# Tracing mutations in a minibinder against a Thelohanellus gag domain protein

The target is the retrotransposon gag domain-containing protein of Thelohanellus kitauei, possibly just one domain of it.

Target sequence: MLMESMTQLFSNANHVPAFEHFDPAKEEFGSYHKRLEHHFSSHGIIHEVDKKSRMLSWVGSATFSLLEKLLPKLHSEGTYEDLIKALSDFYGKAIHYIHARVEFNRCCLKPSQTYREWVAELRAIAKRCRFVCPNSSCQCSLVDENIRDAIIIRSPHRDIQAALLQKKAPTFEQALSIAEVMVITSRTINVIENEEPVLQVNKLDPKDSPNG

Starting binder sequence: SAEDAPAEFLNEMLAELQALREEFAELAEDDDDDDDDDDDDLINRLIIAAGSVLQKYIEKFQKKNKGLSKADKVKSAKKYRKNFISFLLSLDN

Modelled complex:
């Protein structure tokens, strides 16, 4: 009776139902991994060697082939955590760069934000965008070109946008410097418009508004 | 309206901007060996320095013409800035 129960317990562990393969078109790998861990937990699979073997058998031929390319020593030295990290990094980078490009293209100058602050935000996003030149003869930073274009296309200041469109092939540094100087000099004009009239020596009562 | 005052200071501003351009052109010739990134730095320094020149001349105009209406002061400052922008656009030619 006890020996038979032990045998049946081991048999039941060996009859763990198969888990569905990973399909990157249908879900993120993080979601698949969480569901896989629940499957392991619900069937008492806790040993990492066992988890590795079962994941490799269930994950599907496409993902299995990818793992062999990502981890050349998969079968000899690879751990279950190595599998999870390799796939999380690979699918995270692939999905992440497309998502980061969406973020980049939606990032606009905020009302209280300077152009340098906007550029810093765009540059932080761009680190995840894979703006890389595929041609080895191209040594230009594609990040700078994308940020320059963002300034020109999405600047909310029509005068800055018009000036940059008139300029023949401006560099990123030129576009930023021109935008900054045009903001600063426009601010000088705004200060004049909001000047409080000089009441003591006012020869002309101008049509100006009071300071507000 | 004060039509004559903007032209005097405008011409002085444009001359000073041209002098800045010539000064930076000399610096660029001295840096022939360093080529690429230093030229962008020089152009950026020129743009910033030119902005300071514009600010200086707007202030000079305001000090000399305190009797002008606010609208005339704004109109003149916008004229100076328009010419300054034209200068900036010409720097790559």
């Amino acid at each position: 009776m006890l020996m038979e129960s032990m045998t049946q317990l081991f048999s039941n562990a060996n009859h763990v139902p198969a888990f569905e393969h990973f399909d990157p078109a249908k879900e993120e790998f993080g979601s698949y991994h969480k569901r896989l861990e629940h499957h392991f937990s619900s069937h008492g699979i806790i040993h990492e060697v066992d988890k590795k073997s079962r994941m490799l058998s269930w994950v599907g031929s496409a993902t299995f082939s990818l793992l062999e390319k990502l981890l050349p020593k998969l079968h000899s030295e690879g751990t279950y955590e190595d599998l999870i990290k390799a796939l999380s990094d690979f699918y995270g980078k692939a999905i992440h760069y497309i998502h980061a490009r969406v973020e980049f293209n939606r990032c606009c100058l905020k009302p209280s934000q300077t152009y340098r602050e906007w550029v810093a935000e765009l540059r932080a996003i761009a680190k995840r965008c894979r703006f890389v030149c595929p041609n080895s003869s191209c040594q230009c930073s594609l990040v700078d070109e994308n940020i320059r274009d963002a300034i020109i296309i999405r600047s909310p200041h029509r005068d800055i946008q018009a000036a940059l469109l008139q300029k023949k092939a401006p560099t990123f540094e030129q576009a930023l410097s021109i935008a900054e100087v045009m903001v600063i000099t426009s601010r000088t004009i705004n200060v004049i418009e909001n000047e409080e009239p000089v009441l003591q020596v006012n020869k002309l009562d101008p049509k100006d508004s009071p300071n507000g | 309206s004060a039509e004559d005052a903007p032209a005097e200071f405008l011409n002085e501003m444009l001359a000073e901007l041209q002098a800045l351009r010539e000064e930076f052109a000399e610096l660029a010739e001295d840096d022939d060996d360093d080529d690429d990134d230093d030229d962008d730095d020089l152009i950026n320094r020129l743009i910033i320095a030119a902005g300071s020149v514009l600010q200086k001349y707007i202030e000079k105009f305001q000090k000399k013409n305190k009797g002008l209406s606010k609208a005339d002061k704004v109109k003149s400052a916008k004229k100076y800035r328009k010419n300054f922008i034209s200068f900036l656009l010409s720097l790559d030619n």

All structures and binding effects here are computed rather than measured, so they may be mistaken.

## 1. Candidate I43L

I43L is predicted to be tolerated, and the starting design remains the current lead. In the binder's second helix, Leu43 rests against target Gln174 just as Ile43 does, while binder Asp40 gains a hydrogen bond to target Thr171. Either hydrophobic shape seems to serve here.

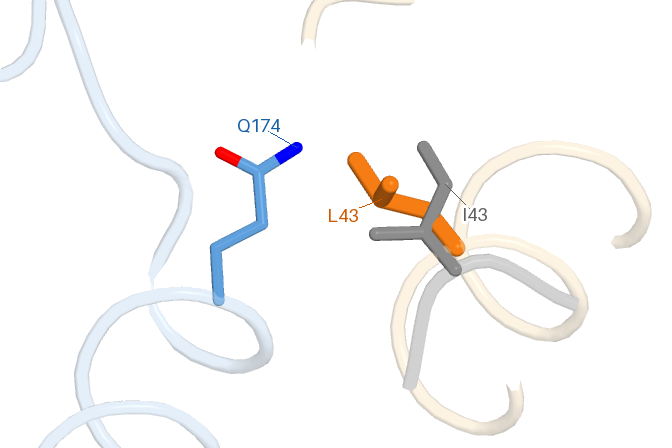
Close-up of I43L beside target Gln174, with the old side chain gray, the new one orange and target residues blue. Dashes in these pictures mark polar contacts in a single prediction; the text goes by what most predictions agree on, which may be fewer bonds.

## 2. Candidate D40L/N44D/I48V/L91G

Together, these mutations are predicted to be severely damaging. Leu40 replaces an aspartate lying near the like-charged target Glu173 and packs against target Phe172. Asp44 forms a salt bridge with target Arg116 but gives up the asparagine's hydrogen bond to target Ser177. Val48 and Gly91 lose faint contacts, and the binder shifts. Attractive new pairings evidently need not improve the whole interface.

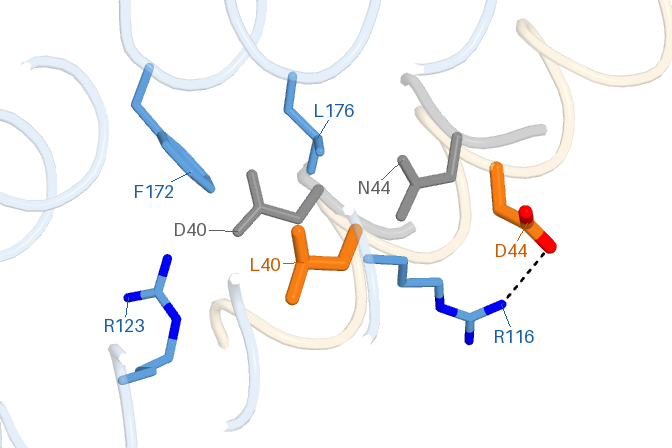
Close-up of N44D and D40L with target Arg116, Arg123, Phe172 and Leu176, the old binder overlaid on the new pose.

## 3. Candidate I47L

The prediction for I47L is damaging. Ile47, in the second helix, lies against target Ser177, Ile178 and Val181, whereas leucine keeps only Ser177. The binder moves, and its Ile43, Asn44 and Gln62 lose packing too. Leucine has the same volume but branches farther from the backbone, so shape probably matters.

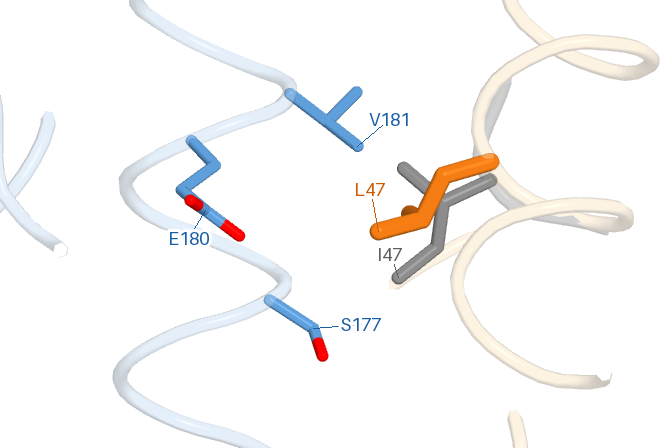
Close-up of I47L with target Ser177, Glu180 and Val181, the old binder overlaid on the new pose.

## 4. Candidate I47V

I47V is also predicted to be damaging. Valine retains isoleucine's branching and its contacts with target Ser177 and Val181 but, one carbon shorter, no longer reaches Ile178. Binder Leu89 also loses target Lys167. The site appears to need length as well as shape.

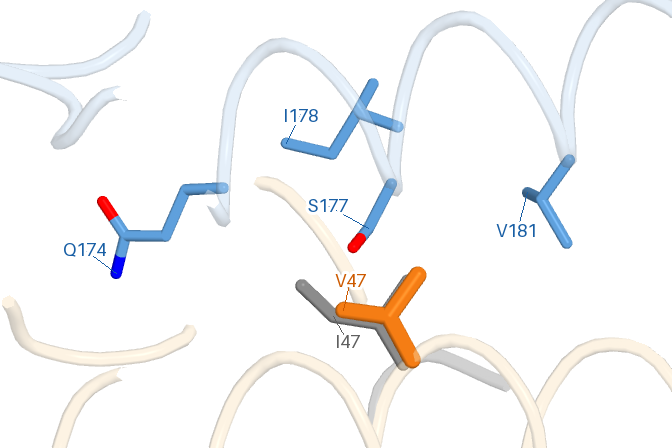
Close-up of I47V with target Gln174, Ser177, Ile178 and Val181.

## 5. Candidate I43S/V74R/R81Y/D92N

This combination is predicted to be highly damaging, leaving no reliable binding arrangement. In the current lead, Arg81 of the third helix forms a salt bridge with target Asp159 and hydrogen bonds to target Thr185 and the Met182 backbone. Tyrosine cannot supply that charge. The candidate also replaces hydrophobic Ile43 and Val74 and neutralizes peripheral Asp92, so the blame cannot be assigned to one mutation.

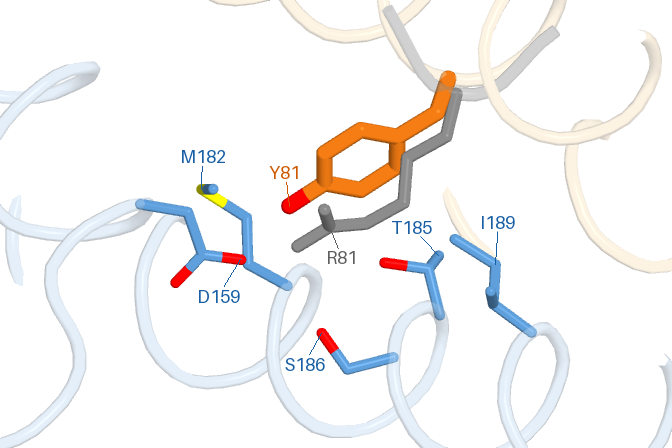
Close-up of R81Y with target Asp159, Met182, Thr185, Ser186 and Ile189.

## 6. Candidate V74E

On its own, V74E is predicted to be severely damaging. Val74, in the third helix, sits against target Ile192 and Glu193, but glutamate finds no lasting partner. The binder shifts, and its Lys70 loses a hydrogen bond to the target's Glu193 backbone. A negative charge is probably unwelcome between a hydrophobic side chain and another acid.

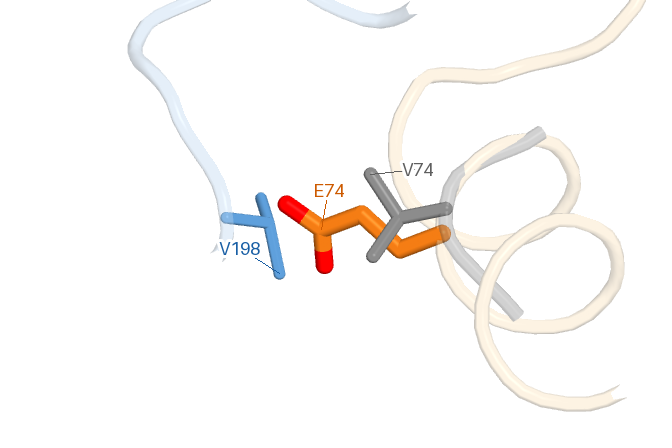
Close-up of V74E with target Val198, the old binder overlaid on the new pose.

## 7. Candidate L54D

L54D is predicted to be very damaging. Leu54 packs against target Thr185 from the second helix, and with aspartate the binder has no dependable placement. Likely reasons are the cost of burying a charge and aspartate's weaker preference for helices.

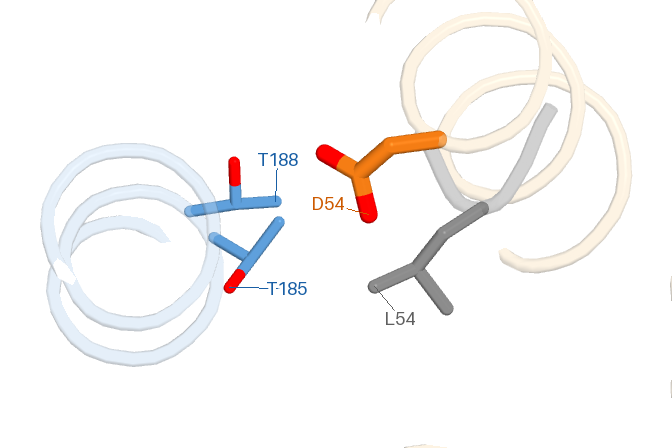
Close-up of L54D with target Thr185 and Thr188, the variant overlaid on the earlier design's pose.

## 8. Candidate F9L/K70R/L89N/D92G

The predicted effect of this set is strongly damaging. Leu89, late in the third helix, covers target Ala163, Gln166 and Lys167, while Asn89 engages only Gln166, albeit with a hydrogen bond. Arg70 adds packing against target Ile192 but loses the lysine's bond to the Glu195 backbone. Binder position 9 has no stable target contact, and position 92 only grazes the surface. Reduced hydrophobic coverage at 89 is a plausible cause, though it is not isolated.

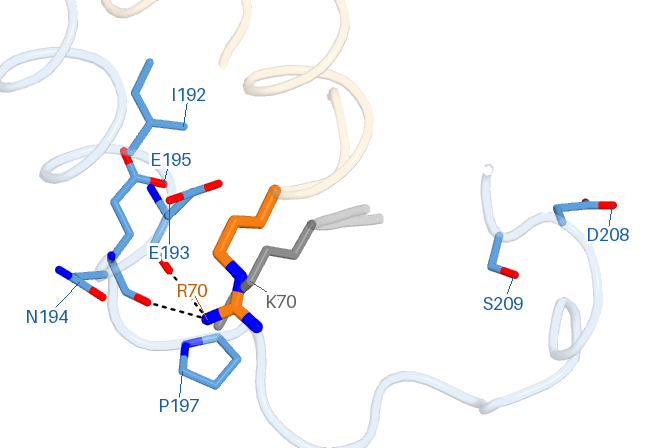
Close-up of K70R with target residues including Ile192, Glu193, Asn194 and Glu195.

## 9. Candidate S69P/K70E/A77L/R81W

These mutations are predicted to be severely damaging, and no credible complex emerges. Trp81 removes the charge that pairs with target Asp159, Leu77 adds bulk where alanine meets target Ile189, and Glu70 puts an acid where lysine meets target Glu193 and Glu195. Pro69 stiffens a binder loop outside the interface. Any of these could contribute.

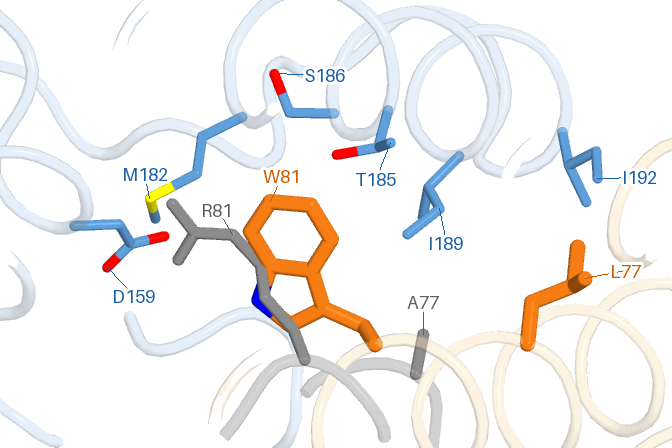
Close-up of R81W and A77L with target Asp159, Met182, Thr185, Ser186, Ile189 and Ile192.

## 10. Candidate K63R

K63R is predicted to be advantageous and becomes the current lead. Neither lysine nor arginine at this second-helix position touches the target consistently. Elsewhere, binder Asn44 gains packing with target Gln174, and binder Arg81 loses it with target Ser186. These contacts do not explain the gain.

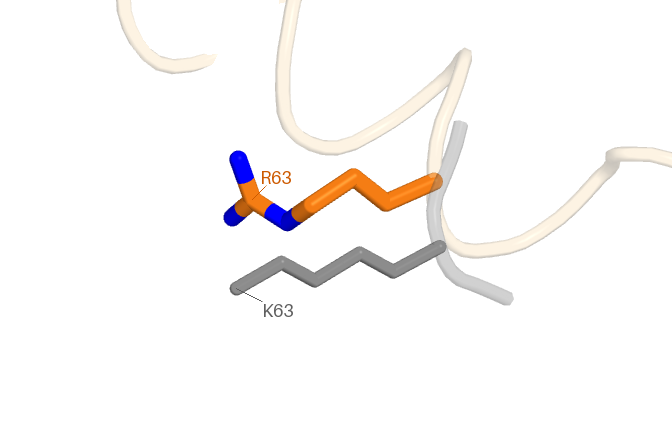
Close-up of K63R, with no target residue near enough to be drawn.

## 11. Candidate N44S/I48H/K70R/F84L

This set is predicted to be advantageous and is carried forward, alongside K63R, as the current lead. Ser44 keeps the hydrogen bond to target Ser177 with a smaller side chain, shedding contacts with Glu173 and Gln174. Where Ile48 only brushes target Ser177, His48 packs against it and hydrogen bonds to Glu180, so a polar ring may suit this polar patch.

Arg70 packs against target Glu193 and keeps the bond to the Glu195 backbone, while Leu84 meets target Val181 more lightly than phenylalanine does. The credit belongs to the group.

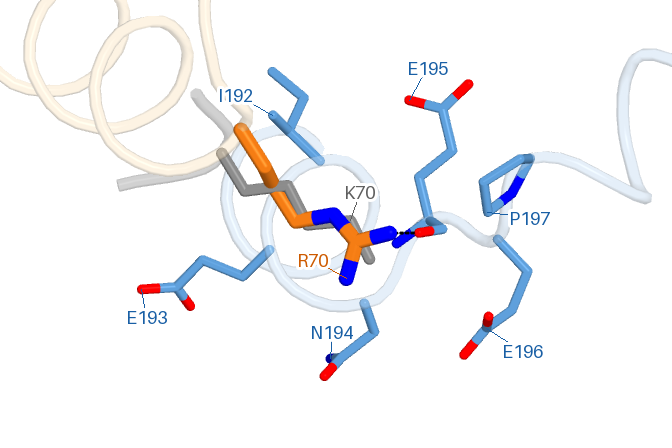
Close-up of K70R with the target stretch from Ile192 to Pro197.

## 12. Candidate Q55V

Q55V is predicted to be tolerated, leaving the current lead in place. Gln55, in the second helix, packs against target Thr188 and hydrogen bonds to it, whereas valine only skims it. Binder Leu88 regains a backbone hydrogen bond to target Lys167. The glutamine's bond seems dispensable, perhaps because water can substitute for it.

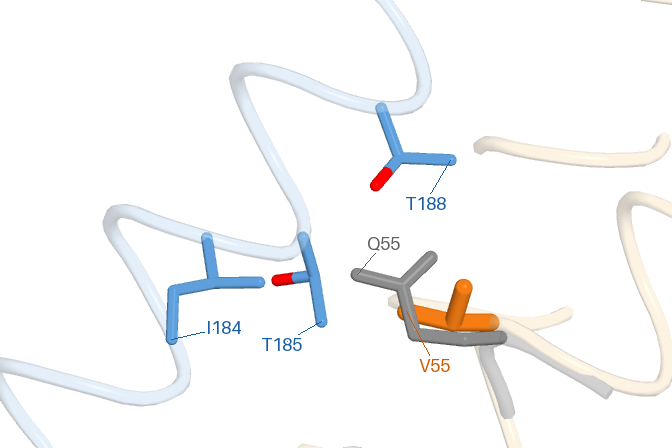
Close-up of Q55V with target Ile184, Thr185 and Thr188.

## 13. Candidate I47F

I47F is predicted to be severely damaging. Phenylalanine touches the same target residues as isoleucine does in the current lead: Gln174, Ser177 and Ile178. However, binder Asp40, Ile43 and His48 all lose packing nearby. The ring may hold its neighbors away from the target, which fits the close shape requirement suggested by leucine and valine.

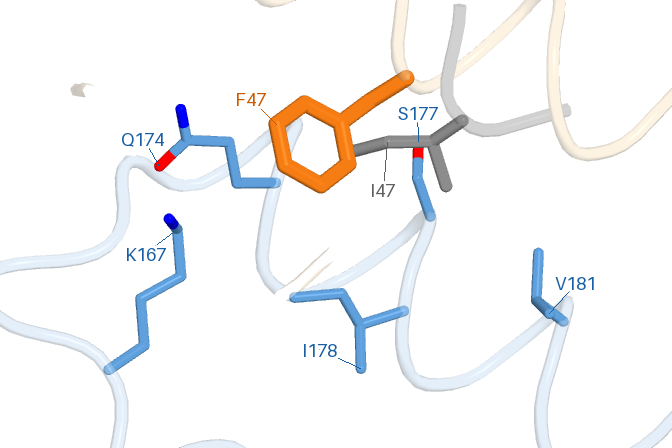
Close-up of I47F with target Lys167, Gln174, Ser177, Ile178 and Val181.

## 14. Candidate Q55V/Q62V/K75E/L91I

The combination is predicted to be tolerated and is not retained. Val55 again makes only light contact, and Val62 preserves glutamine's packing against target Ile192. Binder position 75 has no steady partner with either charge. Ile91, in the terminal loop, keeps the hydrogen bond to target Lys167, as suits a bond made through the backbone.

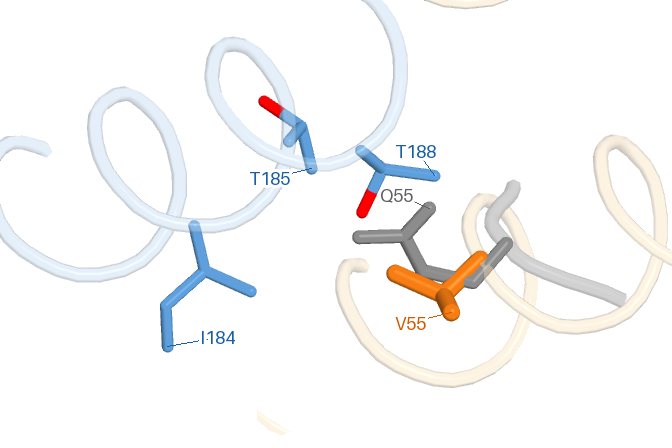
Close-up of Q55V with target Ile184, Thr185 and Thr188.

## 15. Candidate P6L/D41E/H48Y/Q55I

These mutations are predicted to be tolerated, so the current lead stands. Tyr48 reaches farther than histidine, hydrogen bonding to target Arg116 as well as Glu180 and packing against Ser177, Glu180 and Val181. Meanwhile, Ile55 gives up the bond to target Thr188, and binder Ile58 loses its packing there. Binder positions 6 and 41 make no lasting target contact. Gains and losses may cancel.

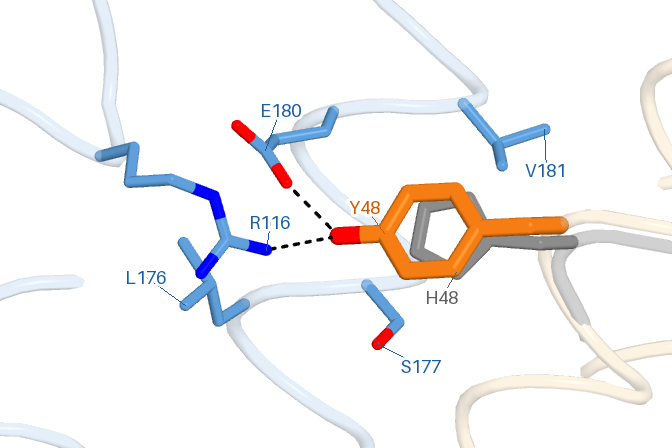
Close-up of H48Y with target Arg116, Leu176, Ser177, Glu180 and Val181.

## 16. Candidate D40S

For D40S the prediction is a tolerated change, and it is not adopted. Serine, like aspartate, lies against target Glu173 from the start of the binder's contact surface on the second helix. Removing the like charge brings no clear benefit, suggesting that any repulsion is weak.

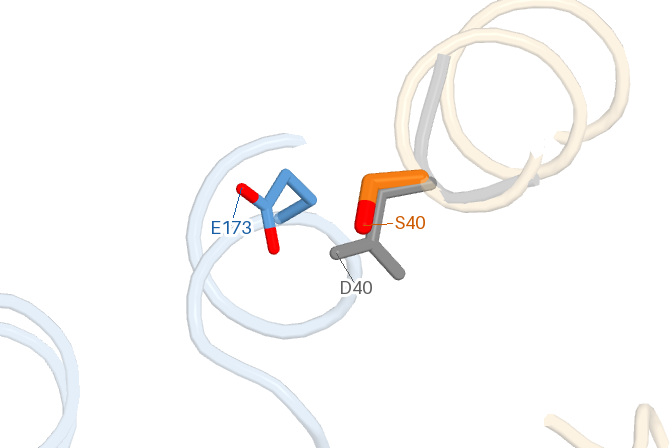
Close-up of D40S with target Glu173, the old binder overlaid on the new pose.

## 17. Candidate D31V/R63K/I85V/L91I

This set is predicted to be tolerated and does not displace the current lead. Val85, in the third helix, still packs against target Met182, and Ile91 keeps its backbone bond to target Lys167. Binder positions 31 and 63 remain without steady partners. Restoring Lys63 carries no evident cost in this company, which cautions against treating arginine there as essential.

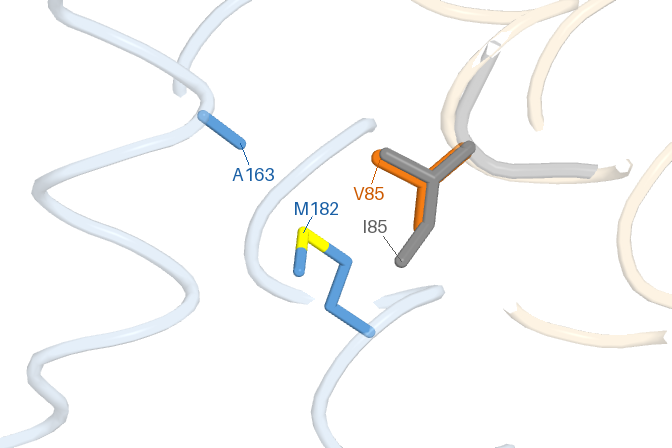
Close-up of I85V with target Ala163 and Met182.

## 18. Candidate S44G/R70K/L88G/N93I

These mutations are predicted to be highly damaging, with no trustworthy bound arrangement. Gly44 removes the hydroxyl that bonds to target Ser177, and Gly88 removes a leucine lightly touching target Lys167, Ile178 and Val181. Both glycines could also loosen their helices. Lys70 restores a residue that earlier leads accommodate, and Ile93 alters the binder's tip, so the glycines are the likelier, though unproven, cause.

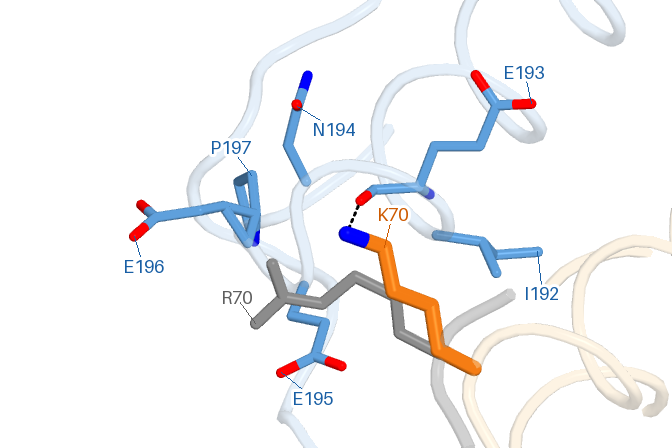
Close-up of R70K with the target stretch from Ile192 to Pro197.

## The resulting design

Candidate 11 is the best design overall, carrying N44S/I48H/K63R/K70R/F84L, and is predicted to bind better than the start.

Final binder sequence: SAEDAPAEFLNEMLAELQALREEFAELAEDDDDDDDDDDDDLISRLIHAAGSVLQKYIEKFQRKNKGLSRADKVKSAKKYRKNLISFLLSLDN

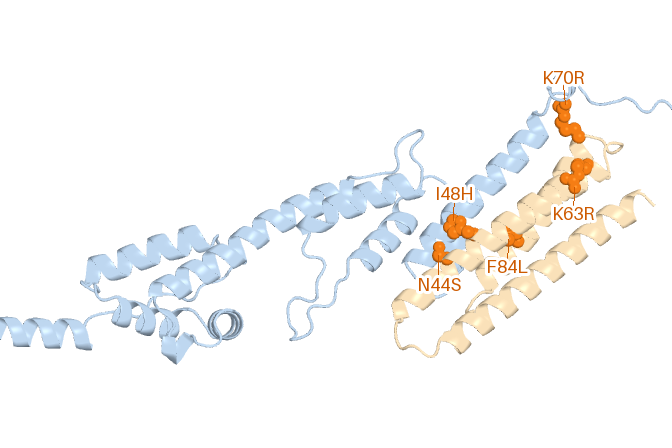
The whole final complex, with the target pale blue, the binder pale orange and side chains that differ from the start as orange spheres.

## What this target wants from a binder

The predictions favor two binder helices laid along the target's helical surface from Glu173 to Glu193, with well-fitted hydrophobic side chains. The clearest evidence comes from single mutations. Binder position 47 prefers isoleucine against target Ser177 and Ile178, over leucine, valine or phenylalanine. Leu54 against target Thr185 and Val74 against target Ile192 are best kept nonpolar, since an acid at either is predicted to be severely damaging.

Evidence from combined mutations is less direct. It favors keeping binder Arg81 paired with target Asp159, a small Ala77 against target Ile189, and Leu89 across target Ala163, Gln166 and Lys167. The best predicted design also has a small hydrogen-bonding residue at 44 for target Ser177, a polar ring at 48 for target Glu180, and a basic side chain at 70 near target Glu193 and Glu195.

Binder positions 40, 43, 55, 62, 85 and 91 accept some variation in the models. The predictions disfavor combinations that put aromatic rings at 81 or glycines in the contact helices, and they do not reliably reward a new hydrogen bond or salt bridge when existing packing is lost.